# Fitting a minibinder to a helix of mixed polar and greasy side chains

The target, a metal-binding protein from Peptostreptococcaceae, poses an awkward chemical problem. One of its helices displays leucine, valine and tyrosine right beside arginine and lysine, while the neighboring loops carry acidic groups. A binder has to cover the greasy surfaces without stranding the charges away from water.

The target sequence: MHSILDISKKYNIDAHVIKVDDIVVENRVYLKCAYGCKDFGKRLNCPPNIISIDEFRKILKEYEKALILIEKCNISENSDINDSWDILRKESFKKMIQIEKAAFNQGYHFAHLLRAGSCNECEKCEDICKKPHLRRFSPESVGINLTKTLKNISIEIDYKDTNKINIIGILLLY

The starting design, a 79-residue helical minibinder: SRARELARELAEFAASEEARQLLEEFERAVRRAEERRERRVGESELSGEEYAREFLKFIKRHRIGPRKAHLFLDFLLEN

Folding the sequences together gives this model.
Amino acid sequence: MHSILDISKKYNIDAHVIKVDDIVVENRVYLKCAYGCKDFGKRLNCPPNIISIDEFRKILKEYEKALILIEKCNISENSDINDSWDILRKESFKKMIQIEKAAFNQGYHFAHLLRAGSCNECEKCEDICKKPHLRRFSPESVGINLTKTLKNISIEIDYKDTNKINIIGILLLY
Amino acid sequence: SRARELARELAEFAASEEARQLLEEFERAVRRAEERRERRVGESELSGEEYAREFLKFIKRHRIGPRKAHLFLDFLLEN
Repeated sequence: MHSILDISKKYNIDAHVIKVDDIVVENRVYLKCAYGCKDFGKRLNCPPNIISIDEFRKILKEYEKALILIEKCNISENSDINDSWDILRKESFKKMIQIEKAAFNQGYHFAHLLRAGSCNECEKCEDICKKPHLRRFSPESVGINLTKTLKNISIEIDYKDTNKINIIGILLLY
Repeated sequence: SRARELARELAEFAASEEARQLLEEFERAVRRAEERRERRVGESELSGEEYAREFLKFIKRHRIGPRKAHLFLDFLLEN
């Protein structure tokens, strides 16, 4: 555990130890993917190309602890927030996948990262994933209500600070 | 900035009587869909797909444009 938190700190990523019971899963979160995301049906980590929310609930029962990983990234007021989001979350994913790897190397052999947003590791998804070692669901794609989950653990995100983007991942640990 | 404008717009929508009326009406639509599902298959909770279809029917019926529909989605998921 300490080594994982040290690596997260080195990357300037806040890590919060939580109980899996604090994670809120709701079927209605599917709407955020189906209506709110341009990549719905286009990426192999997005519905309908992934496990169902009910299947994820079963997987979640196999775990007791997780880490909420938060990287606070600065952006310029002149930047397109959507383009900044895509660049920053891809760079953040590189760091978070190393944190997952560190957890595996410490004996957490079922450590599993939920990444921020739709997969953008390839320009376009094909029928079979070309990079399966990097394929990760997002929290919302498997039904996690991040807003309510963060409330459960009293983590505050200052959404009024328009010069920052918060990249949020969840590392299922054990 | 653009992000500040969107945040203000969401806050204004969330505080409005319209938002609360739409939420109440949509929750009734969902309950009716759950009752139909219960009769058909013996289980009331809508799947994510069924919930999304109800949302799309609702925004069409109420002639809600894309921008307001996204504000309503954000408001809905917070409640």

Every structure and outcome here is a model's prediction, and none has been checked by experiment. Each mutant is built on the working design, the best so far, and compared with it.

## Helix 4 and helix 1

The first mutant changes binder Leu76 to Tyr. The leucine makes only a backbone hydrogen bond with target Arg28. The predicted effect is strongly positive, and this becomes the working design. Tyr76 keeps that bond and lays its ring against Arg28 and Leu31, while binder Tyr51 gains contact with target Asn27. The broad ring probably covers surface that leucine left open.

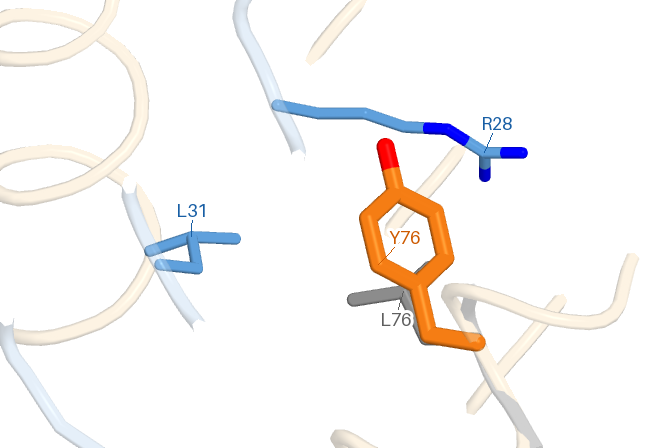
Leu76 to Tyr beside target Arg28 and Leu31, with the old side chain in gray, the new one in orange and target residues in blue. Each close-up shows one of several predicted models, with close polar atoms joined by dashes; the description keeps to bonds found in a majority of the models.

On helix 1, the next mutant combines Ala3 to Tyr with Ala7 to Arg. Ala3 touches target Ile81 and Thr162, and Ala7 has no lasting partner. Predicted affinity rises, and both substitutions are kept. Tyr3 has the same partners as the alanine, Arg7 reaches target Tyr159, and binder Ser1 and Arg4 engage target Glu77. Longer side chains may bridge a gap here, though neither can claim the gain alone.

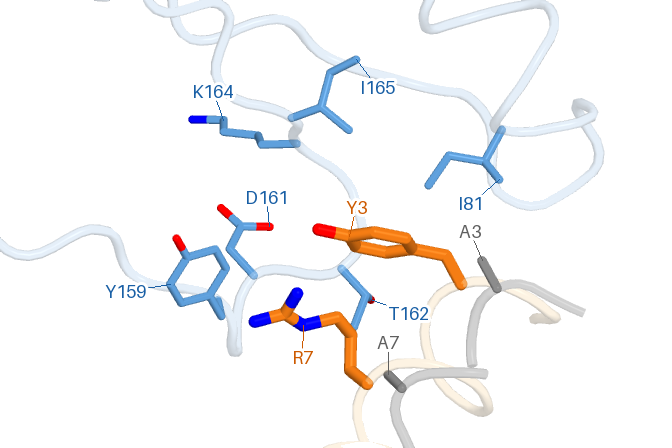
Ala3 to Tyr and Ala7 to Arg, with target residues including Ile81, Tyr159 and Thr162.

Tyr3 to Ala comes next, together with Leu77 to Met. Tyr3 rests on Ile81 and Thr162, while Leu77 lies against target Arg28 and Lys32 and makes a backbone hydrogen bond with Asn145. The pair is inferior by the score and is dropped. Ala3 only grazes Ile81, and Met77 trades Arg28 for Val29. Losing the ring is a plausible cause, but the two effects are entangled.

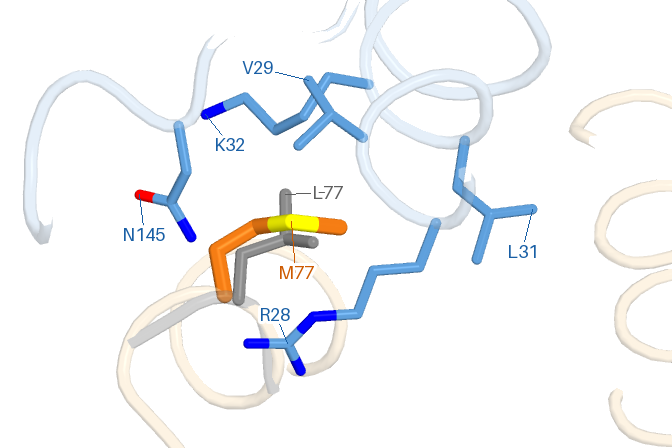
Leu77 to Met among target Arg28, Val29, Leu31, Lys32 and Asn145.

Arg7 to Gln replaces the side chain that leans on target Tyr159. The substitution is predicted to be tolerated, with no real gain, so Arg7 stays. Glutamine hardly reaches Tyr159, which suggests that this contact contributes little and that Tyr3 mattered more in the earlier pair.

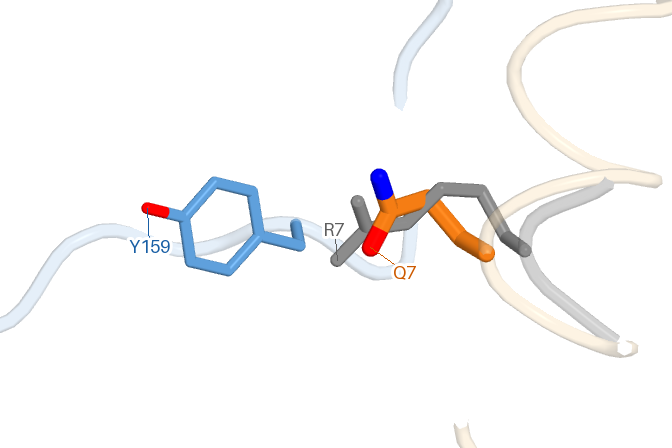
Arg7 to Gln next to target Tyr159.

## The connecting loop, helix 3 and their neighbors

Binder Glu45, in the loop before helix 3, hydrogen-bonds to target Asn27. With Glu45 to Trp, predicted affinity falls, and the glutamate is retained. Tryptophan finds no stable partner, and binder Ser1 loses its contact with target Glu77. This spot seems to reward a polar interaction more than bulk.

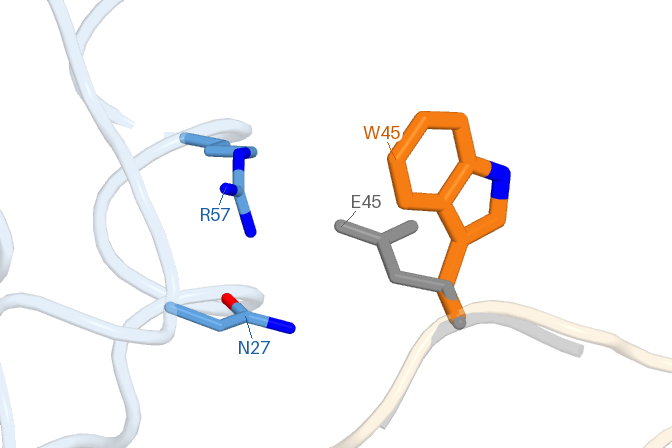
Glu45 to Trp near target Asn27 and Arg57.

Ile59 to Lys alters a helix 3 residue that sits against target Tyr35. This is predicted to be advantageous and joins the working design. Lysine still lies on the ring, presumably using its hydrocarbon stem while its charge stays in water. Binder Phe26 now meets target Leu31, Leu77 reaches Val29, and Ala52 makes a backbone hydrogen bond with Tyr35. The Phe26 and Ala52 contacts also appeared in the rejected Ala3 and Met77 mutant, so they do not fully explain the gain.

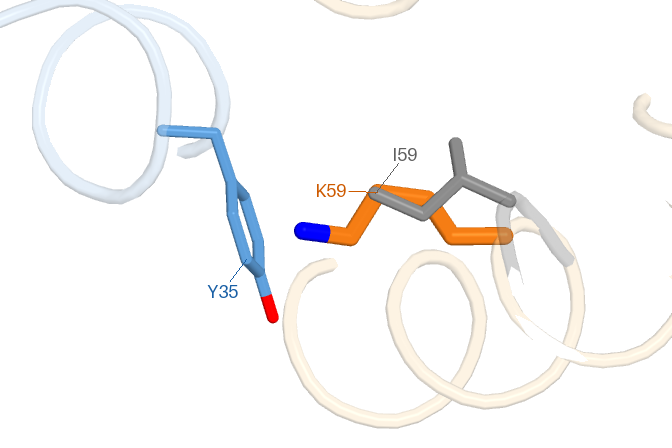
Ile59 to Lys beside target Tyr35.

Three substitutions follow together: Leu46 to Trp, Leu56 to Met and Tyr76 to Val. Leu46 makes a backbone hydrogen bond with target Asn27, Leu56 skims Tyr35, and Tyr76 covers Arg28 and Leu31. The combination is predicted to be severely damaging and is discarded. The model cannot place the binder reliably, so there are no new contacts to interpret. Removing the Tyr76 ring is a reasonable suspect, but the other changes could share the blame.

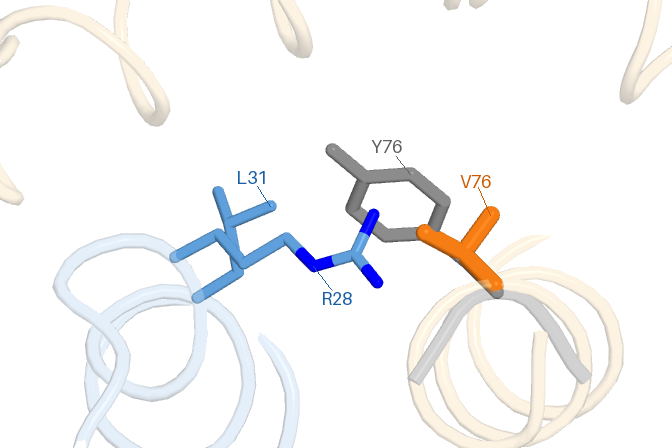
Tyr76 to Val with target Arg28 and Leu31.

Another mutant pairs Glu45 to Val with Leu77 to Phe. In the working design, Glu45 bonds to target Asn27 and forms a salt bridge with Arg57, while Leu77 nestles among Arg28, Val29 and Lys32. The predicted effect is negative, and neither is adopted. Valine gives up both polar interactions. Phe77 adds contact with Leu31 but loses the backbone bond to Asn145, and binder Tyr76 loses its own to Arg28. The ring may displace helix 4, although the loss of Glu45 could be enough.

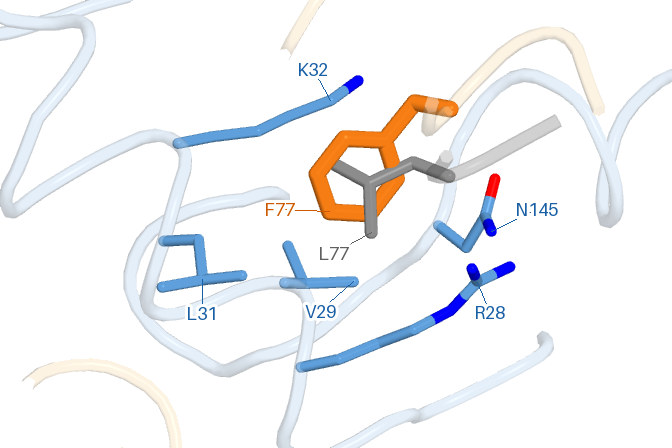
Leu77 to Phe among target Arg28, Val29, Leu31, Lys32 and Asn145.

Phe55 to Asp and Leu56 to Ile change adjacent residues of helix 3. Phe55 spans target Leu31 and Tyr35, and Leu56 only brushes Tyr35. Predicted affinity falls sharply, so the working design stands. Ile56 does reach Tyr35, but Asp55 and binder Lys59 are no longer in contact with it. The likeliest cost is putting a carboxylate, which needs water or polar partners, against greasy Leu31.

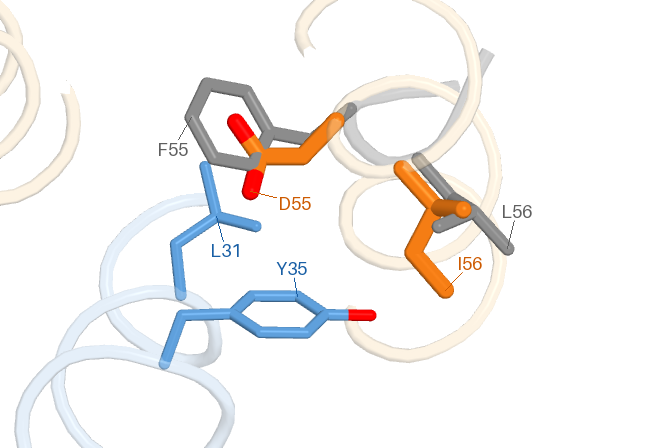
Phe55 to Asp and Leu56 to Ile opposite target Leu31 and Tyr35.

## Around target Arg28

The next mutant carries Glu45 to Pro, Ser47 to Thr and Tyr76 to Leu. Glu45 engages target Asn27 and Arg57, Ser47 just reaches Asn27, and Tyr76 lies over Arg28 and Leu31. It is inferior by the score and is set aside. Proline has no persistent partner, threonine behaves like serine, and Leu76 retains only the backbone bond. Both the lost glutamate and the lost ring probably count, as earlier single substitutions suggest.

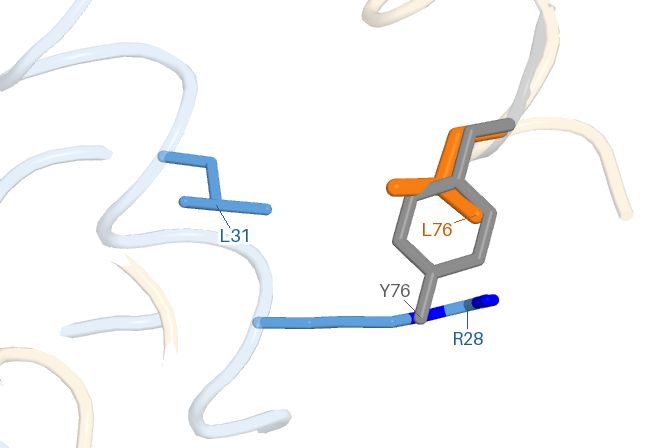
Tyr76 to Leu beside target Arg28 and Leu31.

Tyr76 to Leu is also tried with Arg4 to Thr and Arg7 to Glu. Besides the ring over Arg28 and Leu31, this replaces Arg4, which hydrogen-bonds to target Thr162, and Arg7, which rests on Tyr159. The trio is predicted to be damaging and is not kept. Thr4 and Glu7 still touch those partners, but the Thr162 hydrogen bond goes, and binder Tyr3 slips off target Ile75 and Thr162. Leu76 again offers only its backbone bond, so both patches may be weakened.

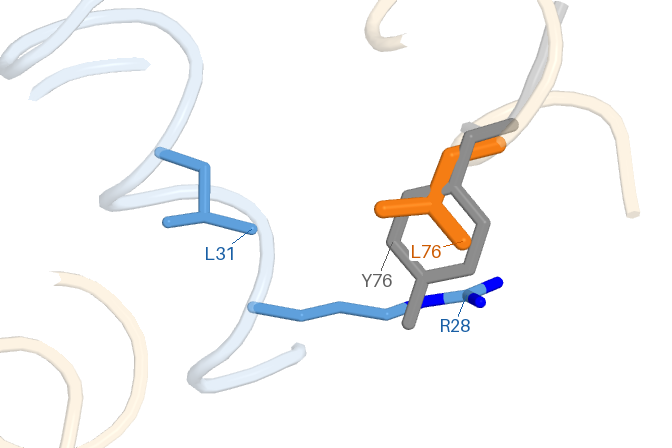
Tyr76 to Leu, shown with target Arg28 and Leu31.

Leu77 to Met now appears alone, replacing the leucine that contacts target Arg28, Val29 and Lys32. Predicted affinity is essentially unchanged, and leucine stays. Methionine touches Val29 and Lys32 and makes backbone bonds with Arg28 and Asn145, while binder Asp74 gains a salt bridge with Lys32. A flexible hydrophobic chain apparently serves as well, which points to Tyr3 to Ala as the cost in the earlier pairing.

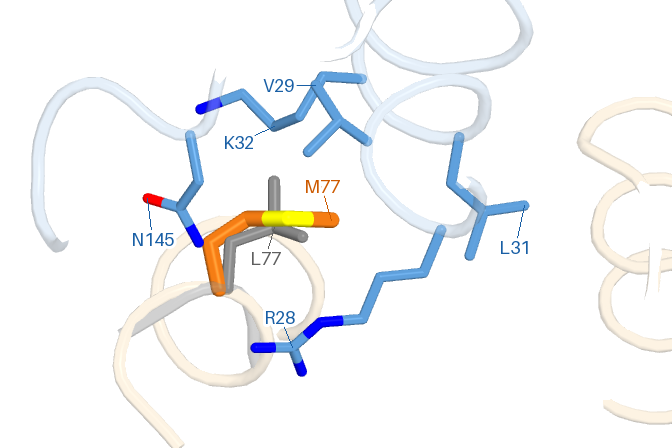
Leu77 to Met with target Arg28, Val29, Leu31, Lys32 and Asn145.

Tyr51 to Asp and Tyr76 to Trp change two rings that both contact target Arg28 and Leu31, with Tyr51 also touching Asn27. The predicted effect is strongly negative, and both tyrosines remain. Trp76 preserves the tyrosine's contacts. Asp51 hydrogen-bonds to the Arg28 backbone but leaves Asn27 and Leu31, and binder Phe26 also loses Leu31. Uncovering that leucine is the likelier problem, though tryptophan is not tested alone.

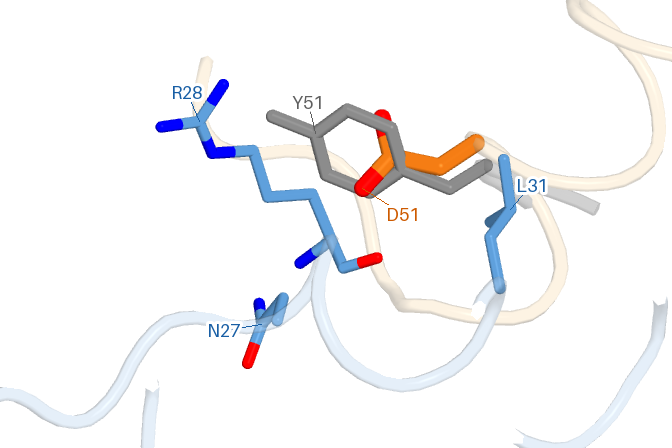
Tyr51 to Asp near target Asn27, Arg28 and Leu31.

## The amino terminus and helix 4

Arg2 to Asp, Ser47 to Thr and His70 to Met are combined next. Arg2 touches target Ile81, while Ser47 and His70 make glancing contact with Asn27 and Gly36, respectively. The mutant is superior by the score, and all three are carried forward. Asp2 stays on Ile81 and adds a hydrogen bond to its backbone, despite the like charge of target Asp80 nearby. Thr47 remains marginal, and Met70 has no regular target partner. The new bond may help, but the contacts do not settle which substitution matters.

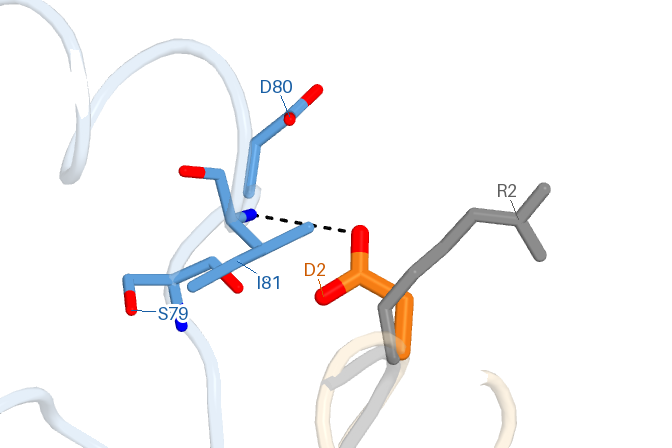
Arg2 to Asp beside target Ser79, Asp80 and Ile81.

Leu77 to Asn puts a polar side chain where leucine meets target Arg28, Val29 and Lys32. Predicted affinity falls, and leucine is kept. The backbone bonds with Arg28 and Asn145 survive, but the side chain now rests only on Lys32. Binder Leu73 and Asp74 gain contacts, while Ser1 and Asp2 lose their hydrogen bonds. Since methionine is tolerated, the position probably needs hydrophobic reach toward Val29.

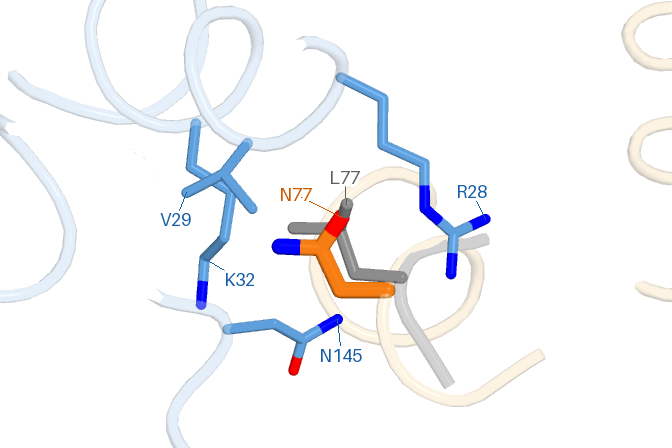
Leu77 to Asn among target Arg28, Val29, Lys32 and Asn145.

## The interface as a whole

The best design overall carries Asp2, Tyr3, Arg7, Thr47, Lys59, Met70 and Tyr76. It is far superior to the start by the score, and its interface is predicted with confidence.

Its sequence: SDYRELRRELAEFAASEEARQLLEEFERAVRRAEERRERRVGESELTGEEYAREFLKFKKRHRIGPRKAMLFLDFYLEN

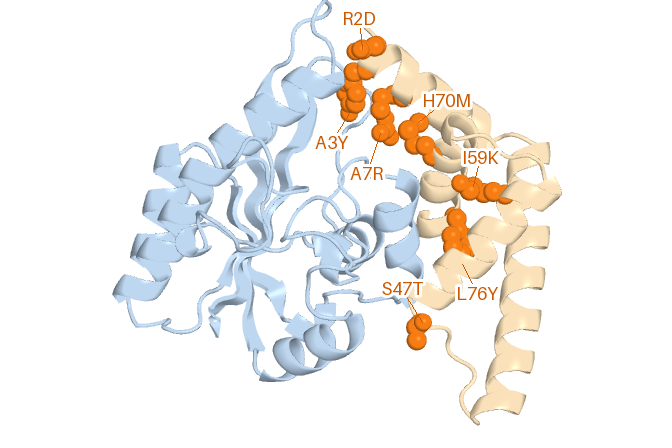
The final complex, with the target in pale blue, the binder in pale orange and side chains that differ from the start as orange spheres.

The predictions favor aromatic cover over target Arg28, Leu31 and Tyr35, supplied by binder Tyr76, Tyr51 and Phe55. The evidence is cleanest for Tyr76, as the other two were changed only in combinations. Binder position 77 suits leucine or methionine, and lysine is preferred to isoleucine at 59.

Away from that core, they favor glutamate at binder position 45, facing target Asn27 and Arg57, and a large ring at position 3, against target Ile81 and Thr162. Position 7 is more forgiving. The changes to avoid, by these predictions, are aspartate in place of the central rings, smaller side chains at 3 or 76, a short polar residue at 77, and nonpolar replacements for Glu45.